Biochemist: This site on aspartate carbamoyltransferase from Pseudomonadota mixes greasy side chains with polar and charged ones. How does a nanobody cover the first kind without stranding the second?

The target sequence is: MSQTTHVFERTPDGGVQKVVLKDGADPAQLRLVRQHLQDIGDQFAKGDFSGPETIHGHDMPGLEALRQAKPGEMSVKYADLQNGAQLQFIASRPELIHALHSWIGAQLGDHGKDAVEGHSAHHHSMH

The starting nanobody is: QVQLQESGGGLVQPGGSLRLSCAASGTLIELFPSGWYRQAPGKERELVASINYNDNTKYAESVEGRFTISRDNVKNTLYLQMNSLKPEDTAMYYCRDIMRNSWGQGTQVTVSS

Modelled complex:
């Protein structure tokens, strides 16, 4: 039985990944969830996408663009959540944003029922 | 720090069975795709079986139908059930966290005719 929920949200400039403990999960596991996302965030911040490449294959749409991102073109920010952790991805080019959106779509498929898609706050006209 | 510890290897006759275990510590096994790899003497390490977040599995053609990968999130352990073993299955078997590229120390499986 899974003890975590994964939340993925596409944003206009990138995306957000959250991992939170489910109700009734052992709270001592909070540290492991936070360490996991810190490790993933550090890998992606260095341009290390070898994990996604192994999981999804070389031909995953957008992966090459992510590997070729130059310093400053993408940022990955870690934050604690009360019952989990978060990574925020921000990219400076439309191609990188599309690549992040494609990666998020693959993650939602891979996680199945243990994942939910978050909604952007910009889903209605406010212009 | 993530640590992976394999066990369950040994010497077995052709046609026999073994169950390998990989106990994870410093992480939750459910948080990453993982797999079993093997390396025979003089050969490169090769994928045997993998399991993704949603329990989707993949197998090398040479083991499909004979080996079964599974995961127990409560025990925080990855398994490989190996049936109908053949001499060509003789190798060191390794558990891997695919996302972090983290490996266990390995457990030897020897199938002798």
């Amino acid at each position: 039985m899974s003890q975590t929920t994964h939340v993925f949200e596409r944003t206009p400039d990138g995306g957000v990944q959250k991992v939170v403990l489910k109700d009734g999960a052992d709270p001592a596991q909070l540290r492991l969830v936070r360490q996991h996302l810190q490790d993933i965030g550090d890998q992606f911040a260095k341009g290390d996408f070898s994990g996604p490449e192994t999981i999804h294959g070389h031909d995953m749409p957008g992966l090459e663009a992510l590997r070729q991102a130059k310093p400053g073109e993408m940022s990955v920010k870690y934050a604690d959540l009360q019952n989990g952790a978060q990574l925020q991805f921000i990219a400076s080019r439309p191609e990188l944003i599309h690549a992040l959106h494609s990666w998020i779509g693959a993650q939602l498929g891979d996680h199945g029922k243990d994942a939910v898609e978050g909604h952007s706050a910009h889903h209605h006209s406010m212009h | 720090q993530v640590q992976l510890q394999e066990s369950g290897g040994g010497l077995v006759q052709p046609g026999g069975s073994l169950r390998l275990s990989c106990a994870a510590s410093g992480t939750l096994i459910e948080l990453f795709p993982s797999g079993w790899y093997r390396q025979a003497p003089g050969k490169e390490r090769e994928l045997v079986a993998s399991i993704n977040y949603n329990d989707n599995t993949k197998y090398a053609e040479s083991v499909e139908g004979r080996f079964t990968i599974s995961r127990d999130n409560v025990k925080n352990t990855l398994y490989l059930q190996m049936n109908s073993l053949k001499p060509e299955d003789t190798a060191m078997y390794y558990c891997r966290d695919i996302m972090r590229n983290s490996w266990g120390q390995g457990t030897q499986v020897t199938v002798s005719s």

Structural biologist: We can compare variants, though every structure and outcome here is computed, not measured. Numbering is sequential along each chain, without an antibody scheme. Mutations are always in the binder, and the residues they touch are the target's. Each trial modifies the best design so far, the template.

Biochemist: The first trial takes glycine 26 to isoleucine, leucine 28 to histidine, leucine 31 to methionine and isoleucine 98 to asparagine. What do the originals touch?

Structural biologist: Gly26 grazes the target's Leu32, Leu28 meets Gln29 and Leu32, Leu31 lies against His36, and Ile98 covers Thr54 and Ile55. Predicted affinity decreases sharply, and no reliable pose emerges. Making two greasy contacts polar may contribute.

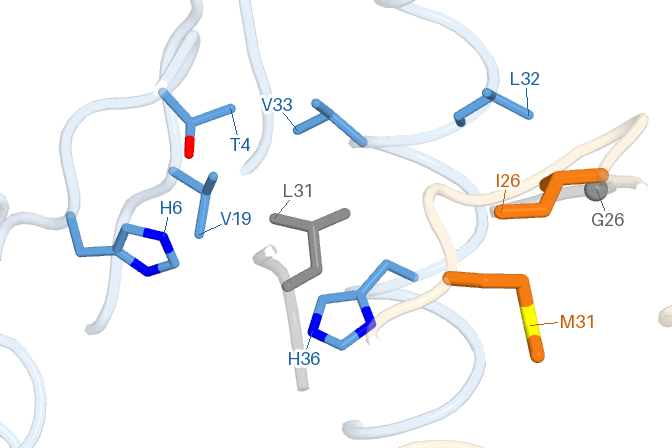
Leucine 31 to methionine and glycine 26 to isoleucine, overlaid on the earlier pose near Leu32 and His36, with old side chains gray, new ones orange and target residues blue. Dashes in these pictures mark polar contacts in a single prediction; the text counts only contacts that most of the models share.

Biochemist: What about tyrosine 53 to tryptophan alone?

Structural biologist: Tyr53, in CDR2, rests on the target's Asp110 and His111. Predicted affinity is lower. The pose is uncertain, but the larger ring may fit poorly among these neighbours.

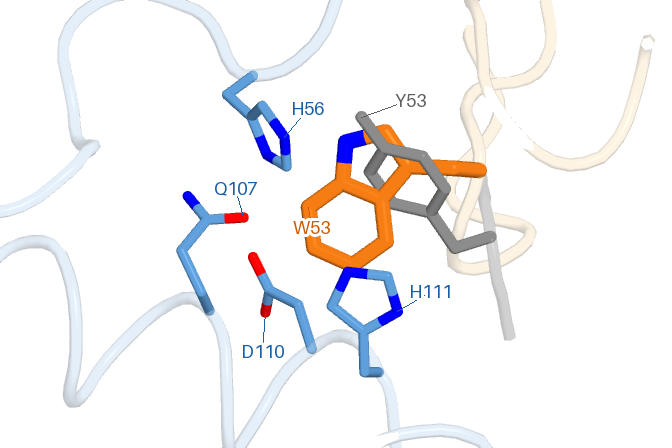
Tyrosine 53 to tryptophan, with the target's Asp110 and His111.

Biochemist: And glycine 26 to proline, tyrosine 53 to lysine and arginine 100 to tyrosine?

Structural biologist: Besides the Gly26 and Tyr53 contacts, this involves Arg100 in CDR3, which hydrogen-bonds to His36 and forms a salt bridge with Asp39. The variant is much less likely to bind, by the model, and has no dependable placement. Losing the charge pair is one plausible cause.

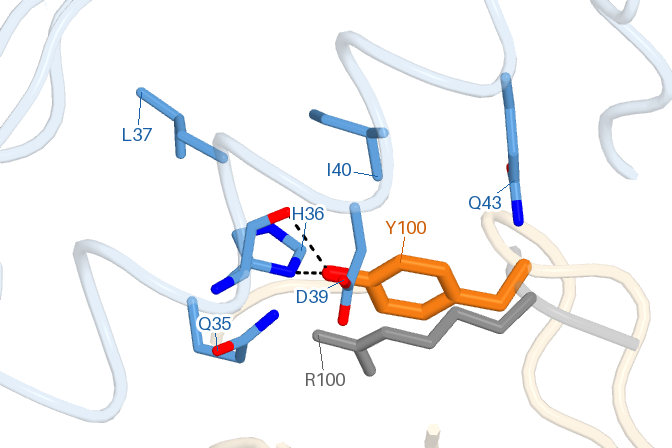
Arginine 100 to tyrosine, with the target's His36 and Asp39.

Biochemist: Next come proline 33 to valine, tyrosine 53 to tryptophan, asparagine 54 to phenylalanine and isoleucine 98 to valine.

Structural biologist: Pro33 and Ile98 touch Ile55, while Tyr53 and Asn54 lie on Asp110 and His111, with Asn54 making a backbone hydrogen bond. Predicted affinity increases, and this becomes the template. The binder shifts: both new rings settle against His6, Phe8 and Gln107, Trp53 hydrogen-bonds to His6, and Phe54 reaches Leu108. The valines barely make contact. The rings probably bury a more hydrophobic patch, but since tryptophan alone lowers predicted affinity, the gain depends on its companions.

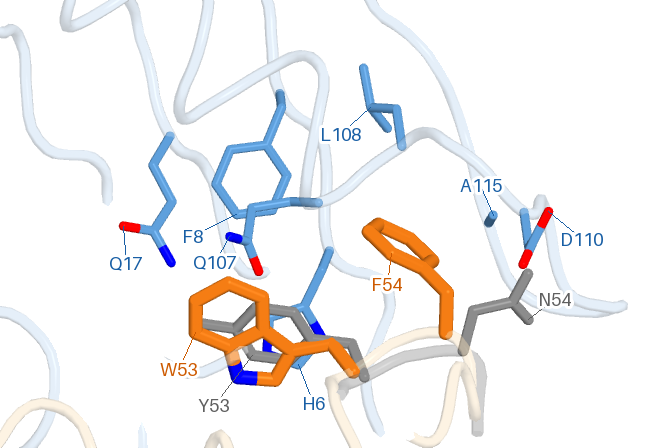
Asparagine 54 to phenylalanine and tyrosine 53 to tryptophan near His6, Phe8 and Leu108, with the old binder overlaid on the new pose.

Biochemist: How about leucine 31 to tyrosine, phenylalanine 54 to serine and asparagine 101 to threonine?

Structural biologist: Leu31 now touches Val33 and His36, Phe54 covers the Phe8 patch, and Asn101 only skims Gln43, Asp48 and Gly51. Predicted affinity is far lower, with no trustworthy pose. Serine may leave the patch bare, or tyrosine may crowd His36.

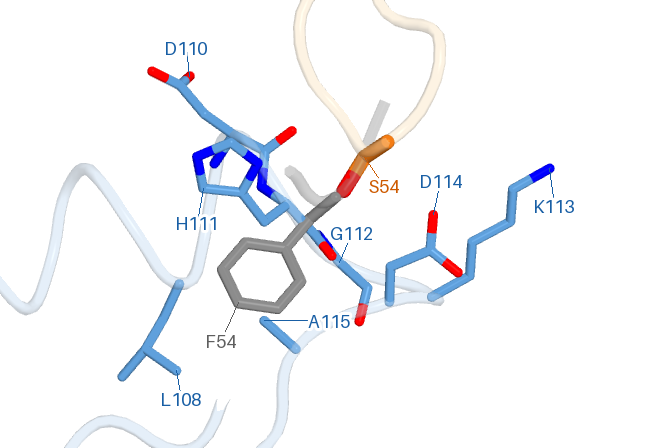
Phenylalanine 54 to serine, with the target's Leu108, Asp110 and Ala115.

Biochemist: Suppose we take tryptophan 53 to proline, phenylalanine 54 to leucine and asparagine 56 to arginine.

Structural biologist: Both rings sit on His6 and Phe8, and Asn56 brushes Ala106, Gln107 and Gly109. Predicted affinity decreases steeply. The model cannot place this variant firmly, though lost aromatic surface could matter in this template.

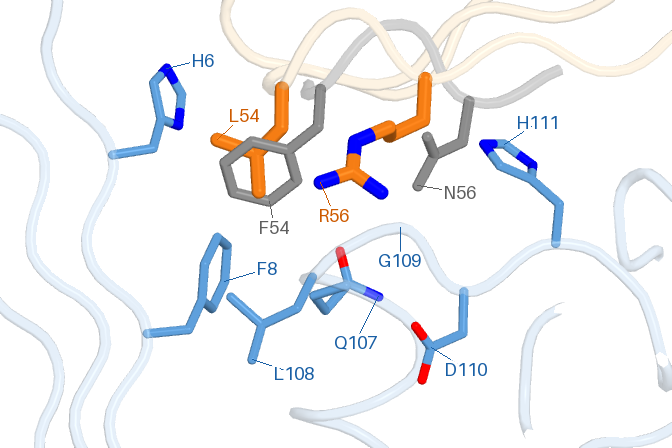
Phenylalanine 54 to leucine and asparagine 56 to arginine, with the target's Phe8, Leu108 and Gly109.

Biochemist: What of valine 33 to serine, asparagine 52 to glutamate and arginine 96 to phenylalanine?

Structural biologist: Val33 grazes Gln107, Asn52 hydrogen-bonds to that residue's backbone, and Arg96 has no steady partner. By the model, binding is far less likely, and the pose is unresolved. Glutamate cannot donate a hydrogen bond as asparagine does, which may be part of it.

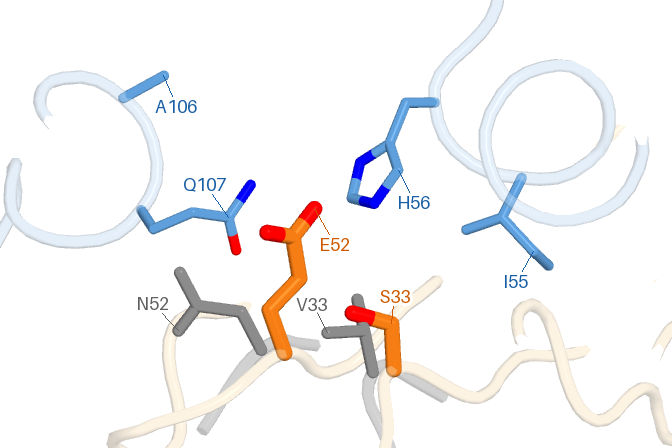
Asparagine 52 to glutamate and valine 33 to serine, with the target's Ala106 and Gln107.

Biochemist: Then phenylalanine 32 to leucine, threonine 57 to isoleucine and methionine 99 to tyrosine?

Structural biologist: The binder's Phe32 leans on His36, Thr57 has no lasting contact, and Met99 touches the target's Phe44 and Trp103. Predicted affinity is higher, so all three carry forward. Tyr99 keeps both partners, adds Ile40 and Pro52, and hydrogen-bonds to Trp103, while the other two touch little or nothing. A ring with a polar tip seems suited to this pocket, although its contribution is not isolated.

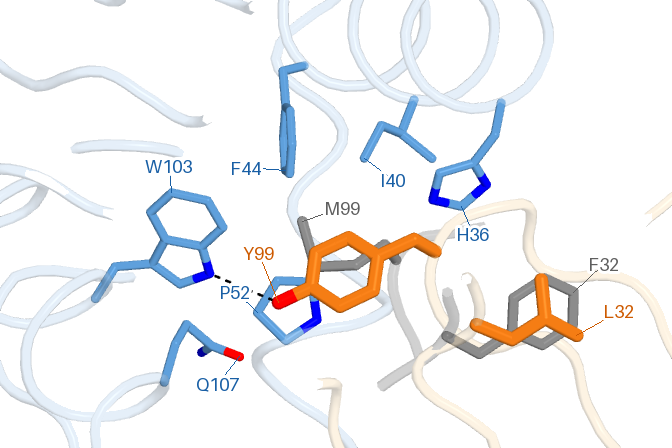
Methionine 99 to tyrosine and phenylalanine 32 to leucine, with the target's His36, Phe44 and Trp103.

Biochemist: Consider glutamate 30 to tyrosine, phenylalanine 54 to asparagine, tyrosine 59 to isoleucine and tyrosine 99 to isoleucine.

Structural biologist: Glu30 hydrogen-bonds along Ser2, Gln3 and Thr4, Phe54 and Tyr99 occupy their hydrophobic patches, and Tyr59 makes no steady contact. A large decrease in predicted affinity follows. In a shifted pose, Tyr30 trades those bonds for one to Gln29, Asn54 meets only Gly112, and Ile99 only Ile40. Several anchors apparently weaken together.

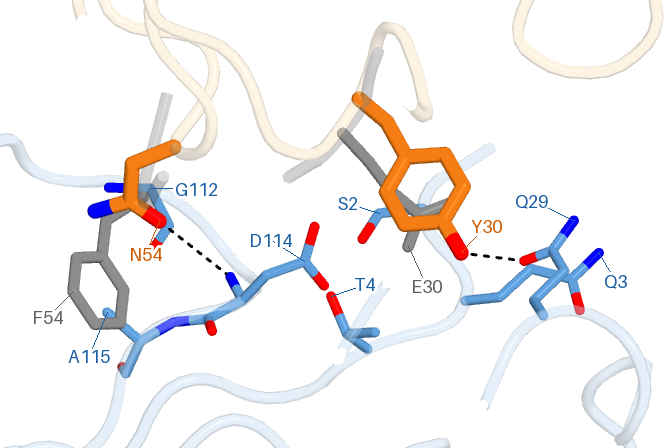
Glutamate 30 to tyrosine and phenylalanine 54 to asparagine, with the target's Thr4, Gln29 and Gly112.

Biochemist: And leucine 28 to phenylalanine, glutamate 30 to methionine, asparagine 52 to arginine and arginine 100 to threonine?

Structural biologist: Leu28 sits against Gln29 and Leu32. The others bond to the target's N-terminus, the Gln107 backbone and Asp39, respectively. Predicted affinity is much lower, without a credible pose, perhaps because three polar pairings are disturbed at once.

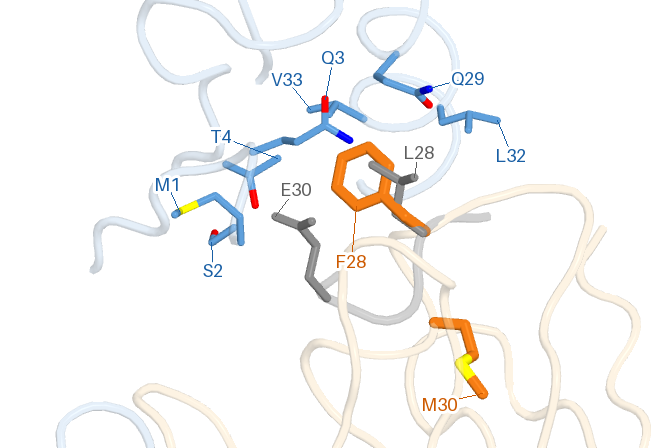
Glutamate 30 to methionine and leucine 28 to phenylalanine, overlaid on the earlier pose near Ser2, Thr4 and Leu32.

Biochemist: What does leucine 31 to arginine do by itself?

Structural biologist: Leu31, in CDR1, nestles against Val33 and His36, and its backbone hydrogen-bonds to His36. The design becomes much less likely to bind, by the model. No firm pose results, but a long, charged side chain presumably suits this partly greasy spot poorly.

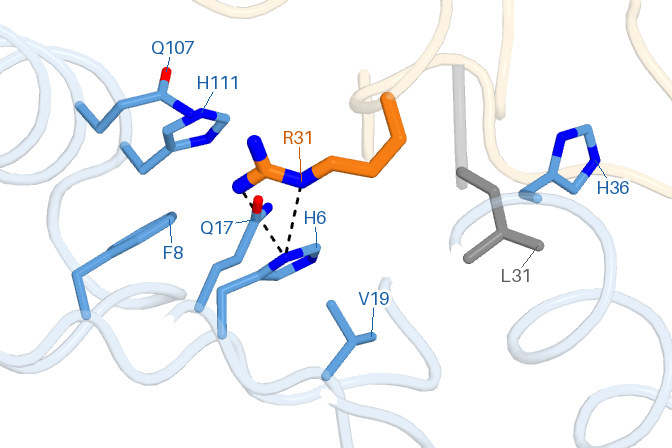
Leucine 31 to arginine, with the target's His6, Val19 and His36.

Biochemist: And isoleucine 57 to valine?

Structural biologist: Ile57 has no regular partner on the target. Predicted affinity is essentially unchanged, and the template stays. Valine finds no partner either, so the missing carbon probably matters little.

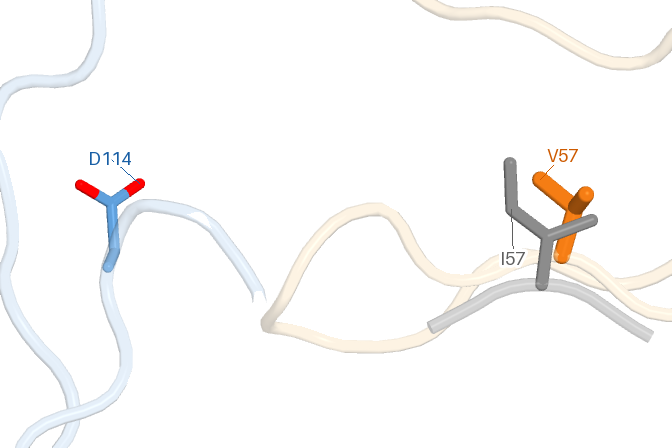
Isoleucine 57 to valine, with the target's Asp114.

Biochemist: Now leucine 31 to valine, isoleucine 57 to tyrosine, valine 98 to isoleucine and tyrosine 99 to isoleucine.

Structural biologist: Leu31 is against Val33 and His36, Ile57 is free, Val98 touches Gly51 and Ile55, and Tyr99 fills its pocket. Predicted affinity decreases greatly. Val31 swaps Val33 for His6, while positions 57 and 98 keep the same contact pattern. Ile99 gains a backbone bond to Gln43 but loses the target's Phe44 and Trp103, so poorer packing at 31 or 99 is the likely cost.

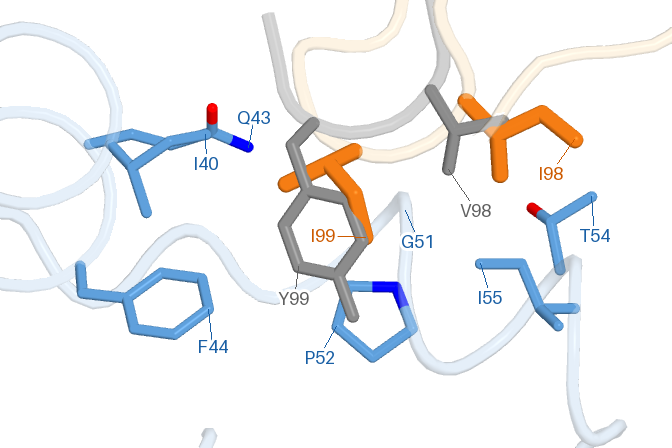
Tyrosine 99 to isoleucine and valine 98 to isoleucine, with the target's Ile40, Phe44 and Ile55.

Biochemist: What if tryptophan 53 to proline, phenylalanine 54 to leucine and asparagine 56 to arginine return, with tyrosine 99 to methionine?

Structural biologist: Trp53 now spans His6, Phe8, Gln17, Ile40, Trp103 and Gln107 on the target. Phe54 and Tyr99 sit as before, and Asn56 bonds to the Gln107 backbone. Predicted affinity stays about level, and the template is retained. The binder shifts, with Pro53 on His6, Leu54 on His6, Phe8 and Leu108, Arg56 bonded to the Ala106 backbone, and Met99 on Phe44. The binder's Leu47 and Lys58 pick up Ile55, which may compensate. The contacts don't really explain the contrast with the earlier trial, but the rings are evidently not indispensable.

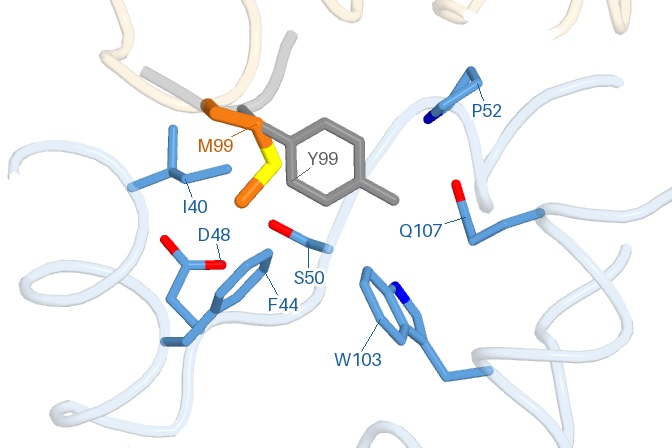
Tyrosine 99 to methionine, with the target's Ile40, Phe44 and Trp103.

Biochemist: What about serine 34 to isoleucine?

Structural biologist: Ser34 has no steady contact with the target. Predicted affinity increases substantially, making this the new template. Ile34 has none either, but framework Tyr37 gains Ile55 and a hydrogen bond to the Pro52 backbone, and Leu47 meets Pro52. Val98 gives up Ile55, and Tyr99 gives up Pro52. This position usually faces a nanobody's core, so isoleucine may improve internal packing and reposition its neighbours.

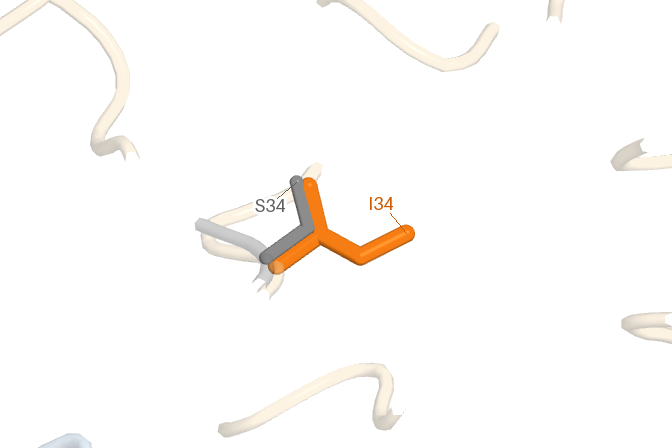
Serine 34 to isoleucine, with no target residue close enough to draw.

Biochemist: And leucine 31 to proline?

Structural biologist: Leu31 still holds Val33 and His36, with its backbone hydrogen bond. Predicted affinity is far lower, and no convincing pose appears. Proline lacks a backbone NH and constrains the loop, either of which could upset that arrangement.

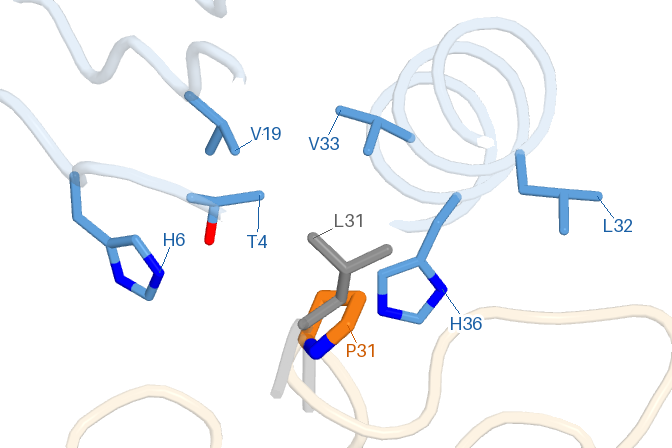
Leucine 31 to proline, with the target's Val33 and His36.

Biochemist: Which design comes out best overall?

Structural biologist: The one carrying Leu32, Val33, Ile34, Trp53, Phe54, Ile57, Val98 and Tyr99. Its modelled interface is confident, and its predicted affinity is far higher than at the start.

Its sequence is: QVQLQESGGGLVQPGGSLRLSCAASGTLIELLVIGWYRQAPGKERELVASINWFDNIKYAESVEGRFTISRDNVKNTLYLQMNSLKPEDTAMYYCRDVYRNSWGQGTQVTVSS

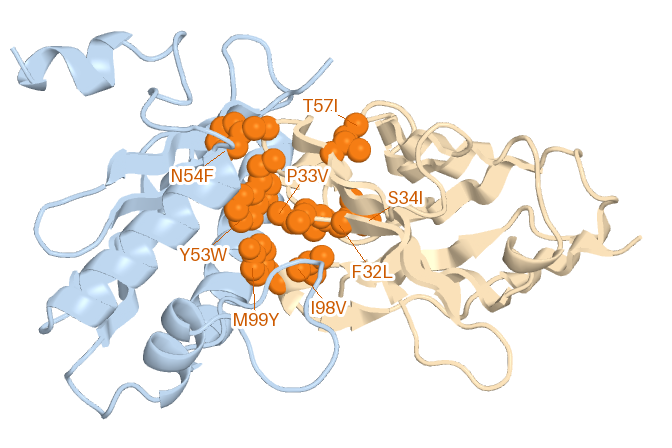
The final complex, with the target pale blue, the binder pale orange and side chains that differ from the start as orange spheres.

Biochemist: So what does this target want from a binder?

Structural biologist: The predictions favor hydrophobic packing bordered by matched polar groups. Binder positions 53 and 54 cover the patch around His6, Phe8 and Leu108, and Tyr99 sits among the target's Ile40, Phe44 and Trp103. Aromatics serve well there, although one smaller combination does about equally. Leucine suits 31, and isoleucine at 34 appears to help the framework engage Pro52 and Ile55.

The predictions also favor keeping Glu30 for the N-terminus, Asn52 for the Gln107 backbone and Arg100 for Asp39, though none is varied alone. They disfavor arginine or proline at 31 and, less certainly, small polar residues at 54 or isoleucine at 99.